Substitutions in a nanobody against a STAS/SEC14 domain protein

The target was a STAS/SEC14 domain-containing protein from Rhodocyclales.

Target sequence: MKFPAHGSAHIHREGQFLIAEIGGPWNAELIHYYRELMAEQVPAVAAQGPWGLILEIRGAALCPPEAVEGIRRGVVEHASNWRRICTAYVIAPDVEGYGVTDRVWRGIYAGIMPFDIFEHMADAREWTQRHLDAPPPA

Starting nanobody, numbered sequentially like the target: EVQLVESGGGLVQPGGSLRLSCAASDYSLSDYGVGWYRQAPGKGREFVAAITDLGEAYYADSVKGRFTISRDNSKNTVYLQMNSLRAEDTAVYYCAAQDYRDTDKMYWGQGTQVTVSS

Predicted structure:
């Protein structure tokens, strides 16, 4: 059986949360597919107000340096044009690269929006809701 | 806690220029990503520009080519050079800083008014 060279991605909306699950190797095909899924969801959620992204990472949390830059450009786009105000990652301890890549992830968001990393979806949801309830001071 | 002070705002004619400064007195900003945001009357706060601790700059589409963000770590200051100003750039401008090691916290300045009017 041939295993794909790509991973998987899924996004759904819960009110002003977009919740994404991404698994497998972070290659150009996966990143392109993820961006297409986001493009389908973001206009509708942004029309209703500020929103937060929760991104659950499965399998591996390591990606090529060019993927990091692509992610940052997307974050800036969503912050500047599409009302995303915070981002949480969910990374369980069994994910390859757990704890090793935190600085890379935090560096992507520094200066742009609040960001944190959680082991459990429930904690990420609570954190995200707090930011949606109390947006940055005027 | 980090205290940020913006300066350099004012009244300017369309097509004019201003340079905003964001300074910290008690903390080194060298490990911080720093961003500029603006809020016009009756609108939400919007992202303008950001600069990483390594000096990489990012801009909202509405200001690309007109605004330049830069940092001078020797003066512990981040600048926003605003050229070709337009009426729609009128807003209170805020700087915000995050240590990339603790991105849960964003520290905000008090804001400086920029008014573009003929």
């Amino acid at each position: 059986m041939k295993f794909p060279a790509h991973g998987s991605a899924h996004i759904h909306r819960e009110g002003q949360f977009l919740i994404a699950e991404i698994g497998g190797p972070w290659n150009a095909e996966l990143i392109h597919y993820y961006r297409e899924l986001m493009a389908e969801q973001v206009p509708a959620v942004a029309a209703q107000g500020p929103w937060g992204l929760i991104l659950e990472i499965r399998g591996a949390a390591l990606c090529p340096p060019e993927a990091v830059e692509g992610i940052r450009r997307g974050v800036v786009e969503h912050a500047s044009n599409w009302r995303r105000i915070c981002t949480a990652y969910v990374i369980a301890p069994d994910v390859e690269g757990y704890g090793v890549t935190d600085r890379v992830w935090r560096g992507i968001y520094a200066g742009i929006m609040p960001f944190d990393i959680f082991e459990h979806m429930a904690d990420a949801r609570e954190w995200t809701q707090r930011h949606l309830d109390a947006p940055p001071p005027a | 806690e980090v205290q940020l002070v913006e300066s350099g705002g004012g009244l300017v004619q369309p097509g004019g220029s201003l340079r905003l400064s964001c300074a910290a007195s008690d903390y080194s900003l060298s490990d911080y990503g720093v961003g500029w945001y603006r809020q016009a009357p009756g609108k939400g706060r919007e992202f303008v520009a950001a600069i990483t601790d390594l000096g990489e700059a990012y801009y909202a589409d509405s200001v690309k080519g007109r605004f330049t963000i830069s940092r001078d770590n020797s003066k512990n200051t981040v600048y926003l050079q605003m050229n070709s100003l337009r009426a729609e750039d009128t807003a209170v401008y805020y700087c915000a800083a995050q240590d990339y090691r603790d991105t849960d916290k964003m520290y905000w300045g008090q804001g400086t008014q920029v008014t573009v009017s003929s």

All structures and effects on binding were predicted by computer, and none was measured.

Variant 1. We begin with T103V+M106R, both in the nanobody's CDR3. Thr103 had hydrogen-bonded to the target's Arg106 and the backbone of its Phe115, while the nanobody's Met106 lay against target Met113 and Pro114. The model said the pair weakened the interface, so the starting design remained the template, the best design so far. The variant could not be placed reliably. Losing a hydroxyl or putting a charge on a nonpolar patch might each have been responsible.

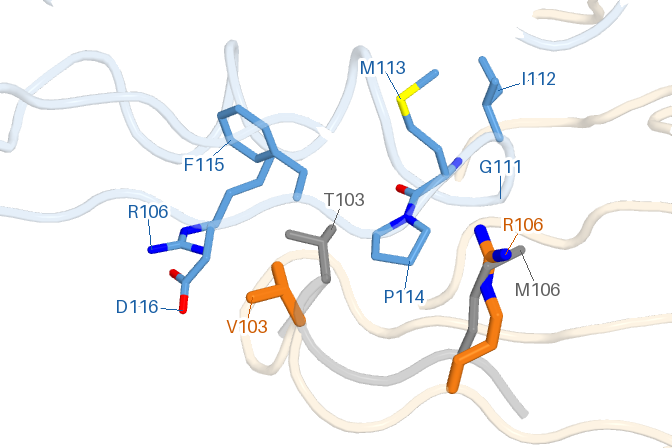
T103V+M106R near target Arg106 and Met113 to Phe115, with old side chains gray, new ones orange and target residues blue. Throughout, dashed lines are the polar contacts of just the one model drawn; the description keeps to bonds found in a majority of the models.

Variant 2. D104W replaced a CDR3 aspartate that hydrogen-bonded to target Trp127, paired its backbone with Phe115 and sat near the like charge of Asp116. Once it was made, the predicted interaction was undermined. No dependable pose emerged. Perhaps, in this template, relieving the repulsion did not make up for a lost hydrogen bond and added bulk.

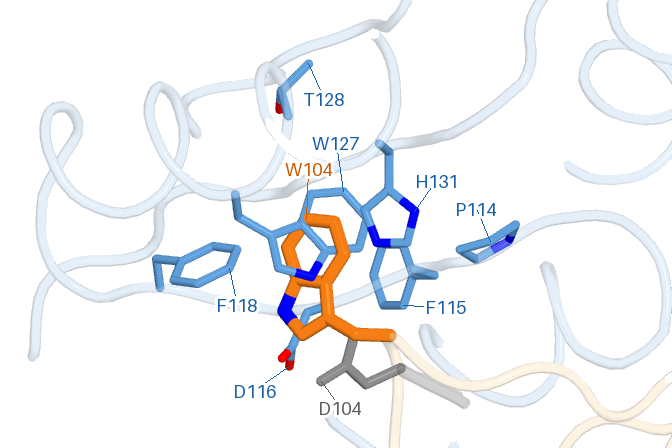
D104W, laid onto the earlier design's pose, near target Phe115, Asp116 and Trp127.

Variant 3. Next came G33D+A50N. Gly33 in CDR1 had grazed the target's loop at Ala110 and Gly111, and Ala50 in CDR2 had rested on Gly111. The predicted call was reduced binding, with the pose left uncertain. That loop offers polar side chains little besides its backbone, so larger polar residues may have fitted poorly, though the two effects could not be separated.

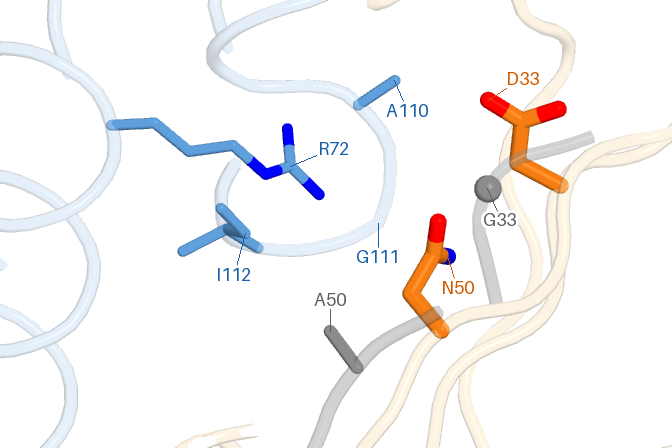
G33D+A50N beside target Ala110, Gly111 and Ile112.

Variant 4. A50W changed only the alanine resting on target Gly111. The model said this weakened the interface, and it found no convincing placement. A target glycine lets a partner come very close to the main chain, and an indole ring probably needed more room than there was.

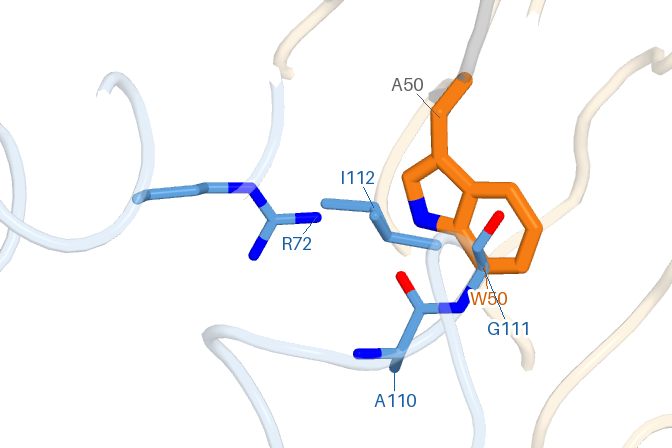
A50W, laid onto the earlier design's pose, near target Arg72 and Ala110 to Ile112.

Variant 5. T103I returned to the threonine that touched target Arg106, Ala110 and Phe115. With this substitution, the predicted interaction was undermined and the binding geometry was unresolved. Isoleucine, like valine before it, keeps threonine's branching but has no hydroxyl, which suggested that hydrogen bonding mattered here.

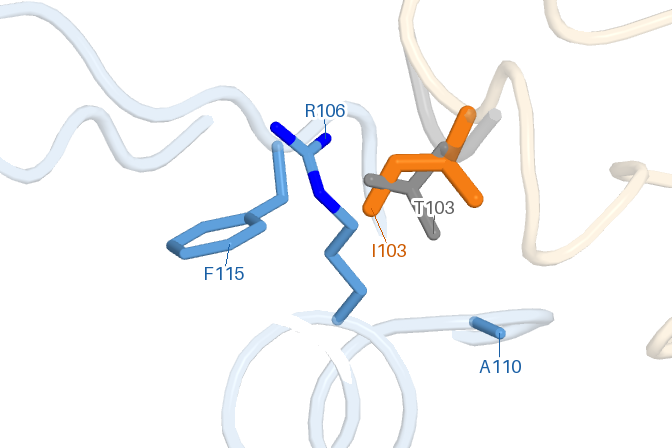
T103I among target Arg106, Ala110 and Phe115.

Variant 6. We then looked at G33P, at the glycine just within reach of target Ala110 and Gly111. The prediction was reduced binding, without a trustworthy pose. Proline restricts the backbone and removes its amide hydrogen, so it may have disturbed the nanobody at the end of CDR1.

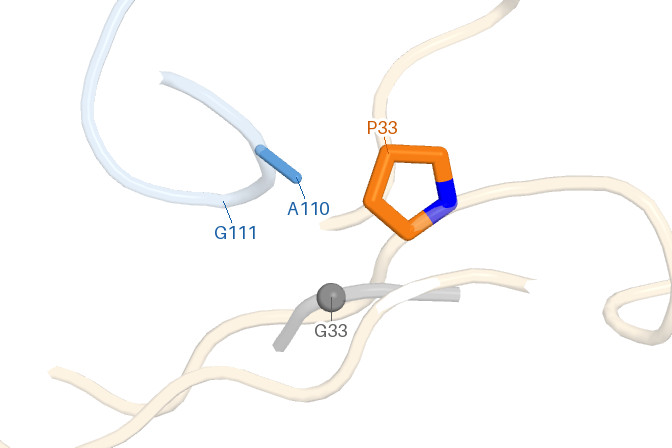
G33P opposite target Ala110 and Gly111.

Variant 7. Y100F removed the hydroxyl from a CDR3 tyrosine that leaned on target Arg103 and hydrogen-bonded to it. The model said the interface was about as strong as before, and the template was kept. The hydroxyl seemed dispensable, although the pose was too uncertain to show what the phenylalanine touched.

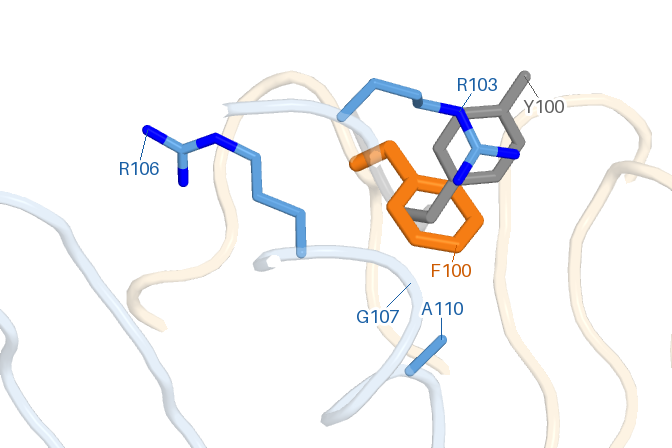
Y100F near target Arg103, Arg106 and Ala110.

Variant 8. Y58T shortened a CDR2 tyrosine lying across Arg72 and Val76 on a target helix. Once it was made, the predicted interaction was undermined, and no pose could be relied on. Threonine was probably too short to cover the surface that the ring had covered.

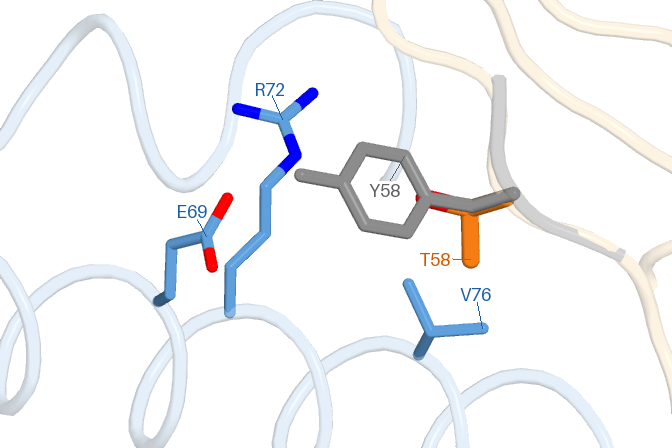
Y58T, laid onto the earlier design's pose, near target Glu69, Arg72 and Val76.

Variant 9. A50G took away the methyl group that met target Gly111. The predicted call was greatly enhanced binding, and this variant became the template. Gly50 itself made no steady contact, but the backbone of the nanobody's framework residue Phe47 gained hydrogen bonds to target Ala79 and Ser80. Removing the side chain probably let the surfaces settle closer together, which fitted the setbacks with tryptophan and the asparagine-containing pair.

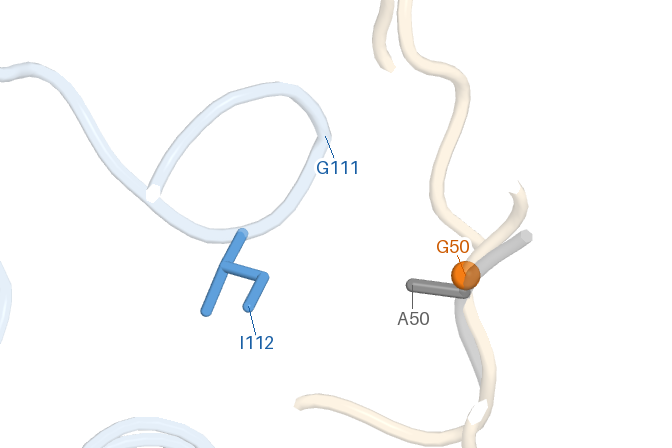
A50G facing target Gly111 and Ile112.

Variant 10. Y59I altered a CDR2 residue that only brushed target Val76. The model said it weakened the interface. Isoleucine made the same marginal contact, while the hydrogen bond from the nanobody's Phe47 backbone to target Ser80 disappeared. The effect was presumably indirect, through the way the tyrosine supported its neighbors.

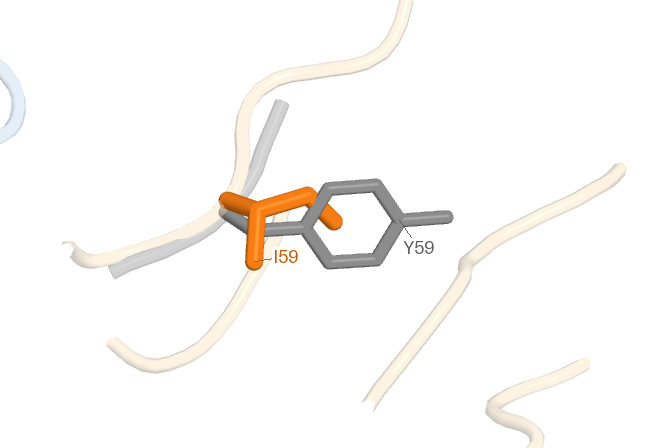
Y59I, with no target residue close enough to be drawn.

Variant 11. Y100L revisited the CDR3 tyrosine, which in this template still lay against target Arg103. Once it was made, the predicted interaction was strengthened, and the new template carried A50G+Y100L. Leucine sat against target Ala110 instead. A compact hydrophobic side chain apparently suited that small nonpolar spot better than a ring suited the arginine.

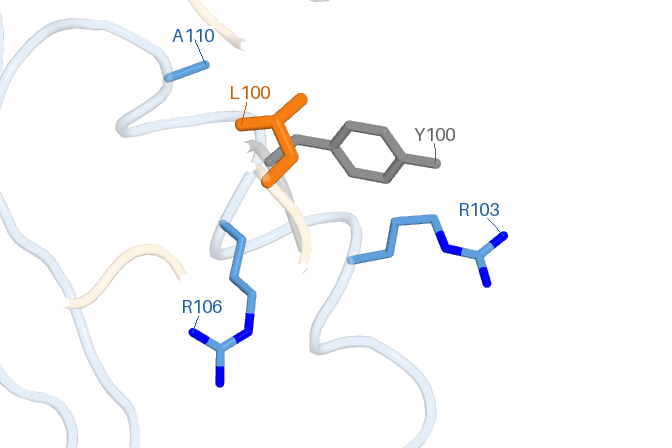
Y100L near target Arg103, Arg106 and Ala110.

Variant 12. We turned to Y58L. By now Tyr58 contacted target Arg72 and Ile112 and hydrogen-bonded to the backbone of Ala110. The prediction was sharply reduced binding. Leucine kept the contacts with Arg72 and Ile112 but could not make the hydrogen bond. The nanobody's Phe47 also lost its bond to target Ser80, and its Met106 left target Gly111, suggesting that the tyrosine helped seat the wider interface.

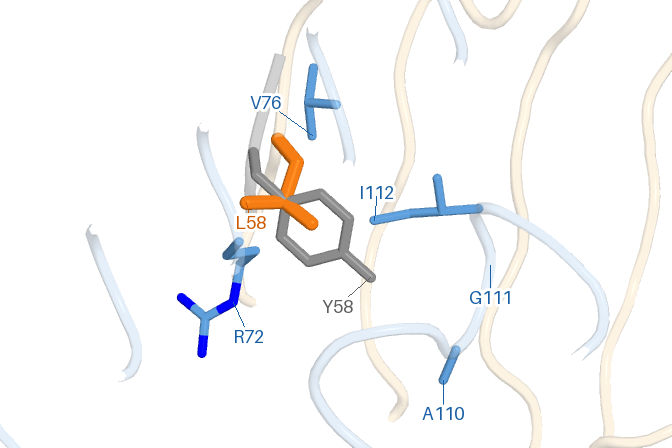
Y58L among target Arg72, Val76, Ala110 and Ile112.

Variant 13. G33N+T52M changed two lightly engaged residues. Gly33 skimmed target Ala110 and Gly111, and Thr52 in CDR2 skimmed Arg72, Gly107 and Ala110. The model said the pair greatly weakened the interface, and it gave no credible pose. Both substitutions added bulk near the same target loop, so crowding was plausible, but neither could be blamed individually.

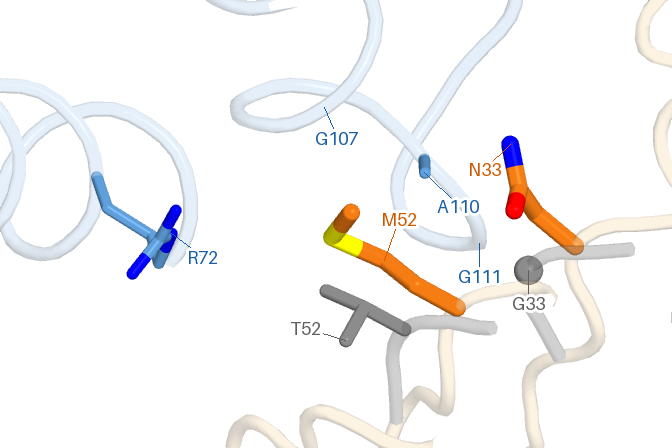
G33N+T52M near target Arg72, Gly107, Ala110 and Gly111.

Variant 14. Y59L put another aliphatic residue in place of the tyrosine at the edge of target Val76. With leucine there, the predicted interaction was undermined. The faint contact with Val76 persisted, and the contacts did not explain the decline. As with isoleucine, a supporting role for the tyrosine within the nanobody was one possibility.

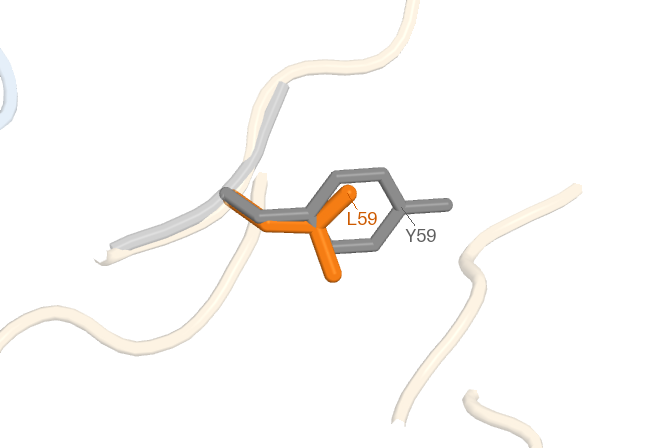
Y59L, with no target residue near enough to appear.

Variant 15. Next was M106I, at the CDR3 methionine that stretched along the target from Gly111 to Pro114. The predicted call was much poorer binding, and the complex could not be modelled with confidence. Isoleucine is also hydrophobic, so shape was the likely problem: a flexible, unbranched chain can follow a loop that a shorter, branched one cannot.

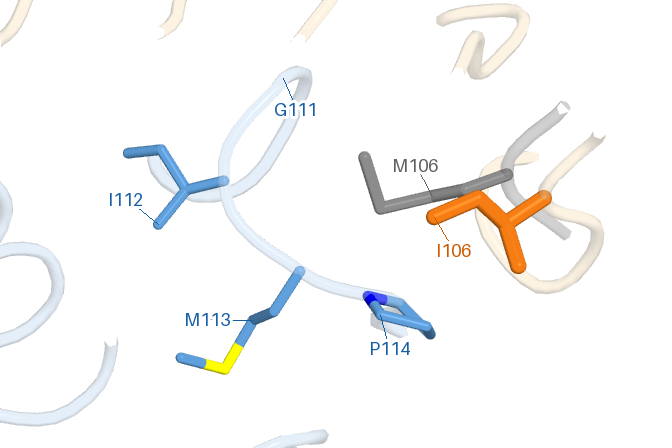
M106I alongside target Gly111, Ile112, Met113 and Pro114.

Variant 16. L100D put a carboxylate where leucine met target Ala110. The model said this severely weakened the interface, and the placement became unreliable. Target Arg103 and Arg106 were nearby, but any attraction to them apparently failed to repay the loss of a nonpolar contact.

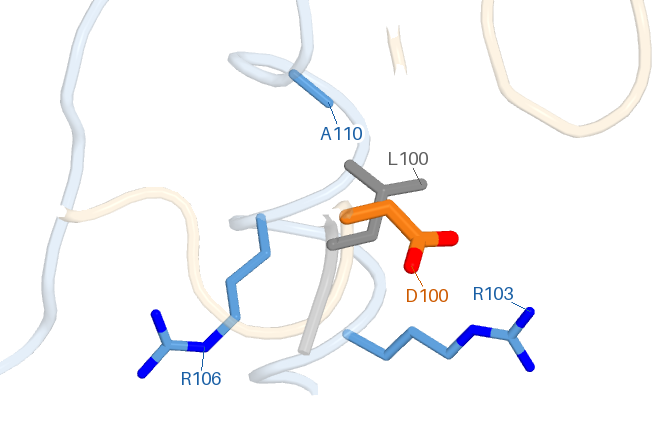
L100D near target Arg103, Arg106 and Ala110.

Variant 17. Y58W enlarged the ring that touched target Arg72 and Ile112 and bonded to the Ala110 backbone. Once it was made, the predicted interaction was badly undermined. Tryptophan lay against Glu69 and Arg72, giving up Ile112 and the hydrogen bond. The nanobody's Arg45 lost its bond to the target's Pro137 backbone, and its Met106 lost target Gly111. Together with threonine and leucine, this suggested that tyrosine had the particular size and reach to bridge the target's helix and loop.

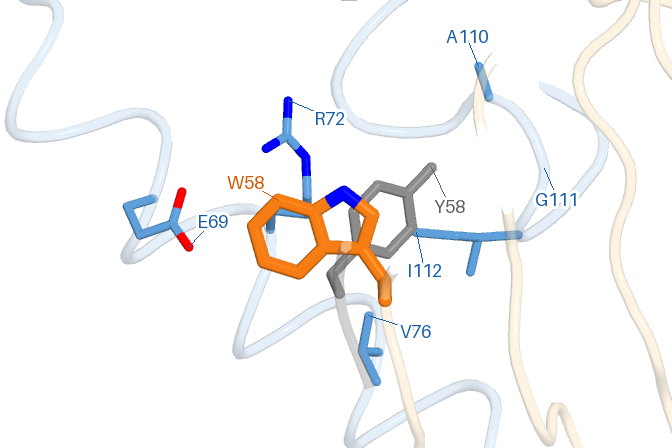
Y58W near target Glu69, Arg72, Ala110 and Ile112.

Variant 18. We looked at G33A+D104W. Gly33 still grazed target Ala110 and Gly111. Asp104 hydrogen-bonded to target Trp127 and His131, paired its backbone with Phe115 and remained close to Asp116. The prediction was enhanced binding, and both substitutions were kept. Ala33 stayed marginal, whereas Trp104 settled against Glu126, Trp127 and Arg130 on a target helix. The nanobody's Thr103 gained a hydrogen bond to target Asp116, its Thr52 met Ala110 and its Tyr94 met Pro137. In exchange, its Tyr37 no longer pressed against target Ile112, and the bonds from Arg45 to target Pro137 and from Phe47 to target Ser80 were lost. Burying the indole and removing a like-charge pairing could explain the gain. However, D104W alone had lowered predicted binding in the starting design, so its effect may have depended on G33A or on the earlier substitutions, and neither member of the pair could take sole credit.

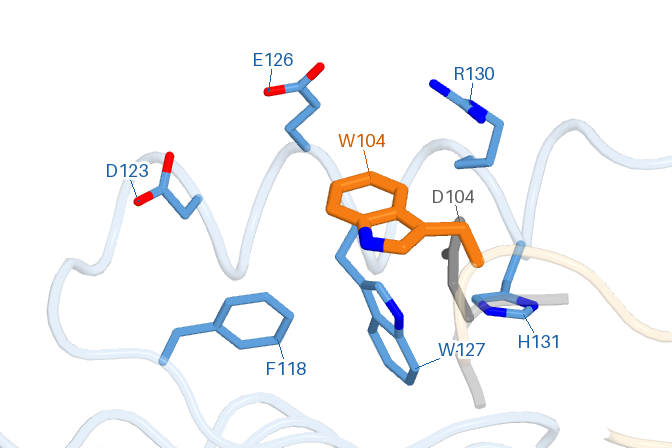
D104W near target Glu126, Trp127 and Arg130, with the old nanobody laid onto the new pose.

That last variant was the best overall. It carried G33A+A50G+Y100L+D104W, had a confidently modelled interface and was predicted to bind far better than the starting design.

Final nanobody: EVQLVESGGGLVQPGGSLRLSCAASDYSLSDYAVGWYRQAPGKGREFVAGITDLGEAYYADSVKGRFTISRDNSKNTVYLQMNSLRAEDTAVYYCAAQDLRDTWKMYWGQGTQVTVSS

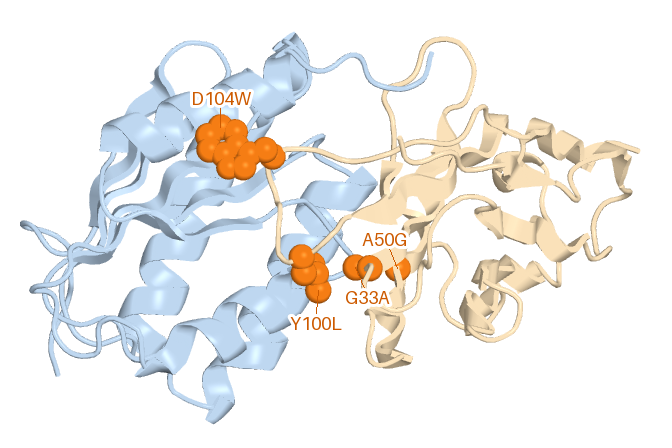
The whole final complex, with the target pale blue, the nanobody pale orange and the side chains that differ from the start as orange spheres.

So what did this target want from a binder? The predictions favored a close fit around its loop from Ala110 to Pro114. On the nanobody, that meant glycine at 50, a very small residue at 33, hydrophobic leucine at 100 against target Ala110 and flexible methionine at 106 against target Pro114. The nanobody's Tyr58 bridged target Arg72 and Ile112, and its Phe47 covered target Val76, Ala79, Ser80 and Ile112. On the other side of the loop, the predictions favored a hydrogen-bonding threonine at nanobody position 103, beside target Asp116 and Trp127. They accepted tryptophan at 104, against the target helix bearing Trp127, only in company with the other substitutions. Framework Tyr37, Tyr94 and Trp108 added contacts with the target's loop and tail, though, like Phe47, they were never varied.

The predictions argued against bulk at nanobody position 50, proline at 33, a negative charge at 100, aliphatic residues at 103 and isoleucine at 106. Larger polar residues at 33 and arginine at 106 also looked unfavorable, but were seen only in pairs. Finally, the predictions favored keeping both Tyr58 and Tyr59, even though the latter hardly reached the target.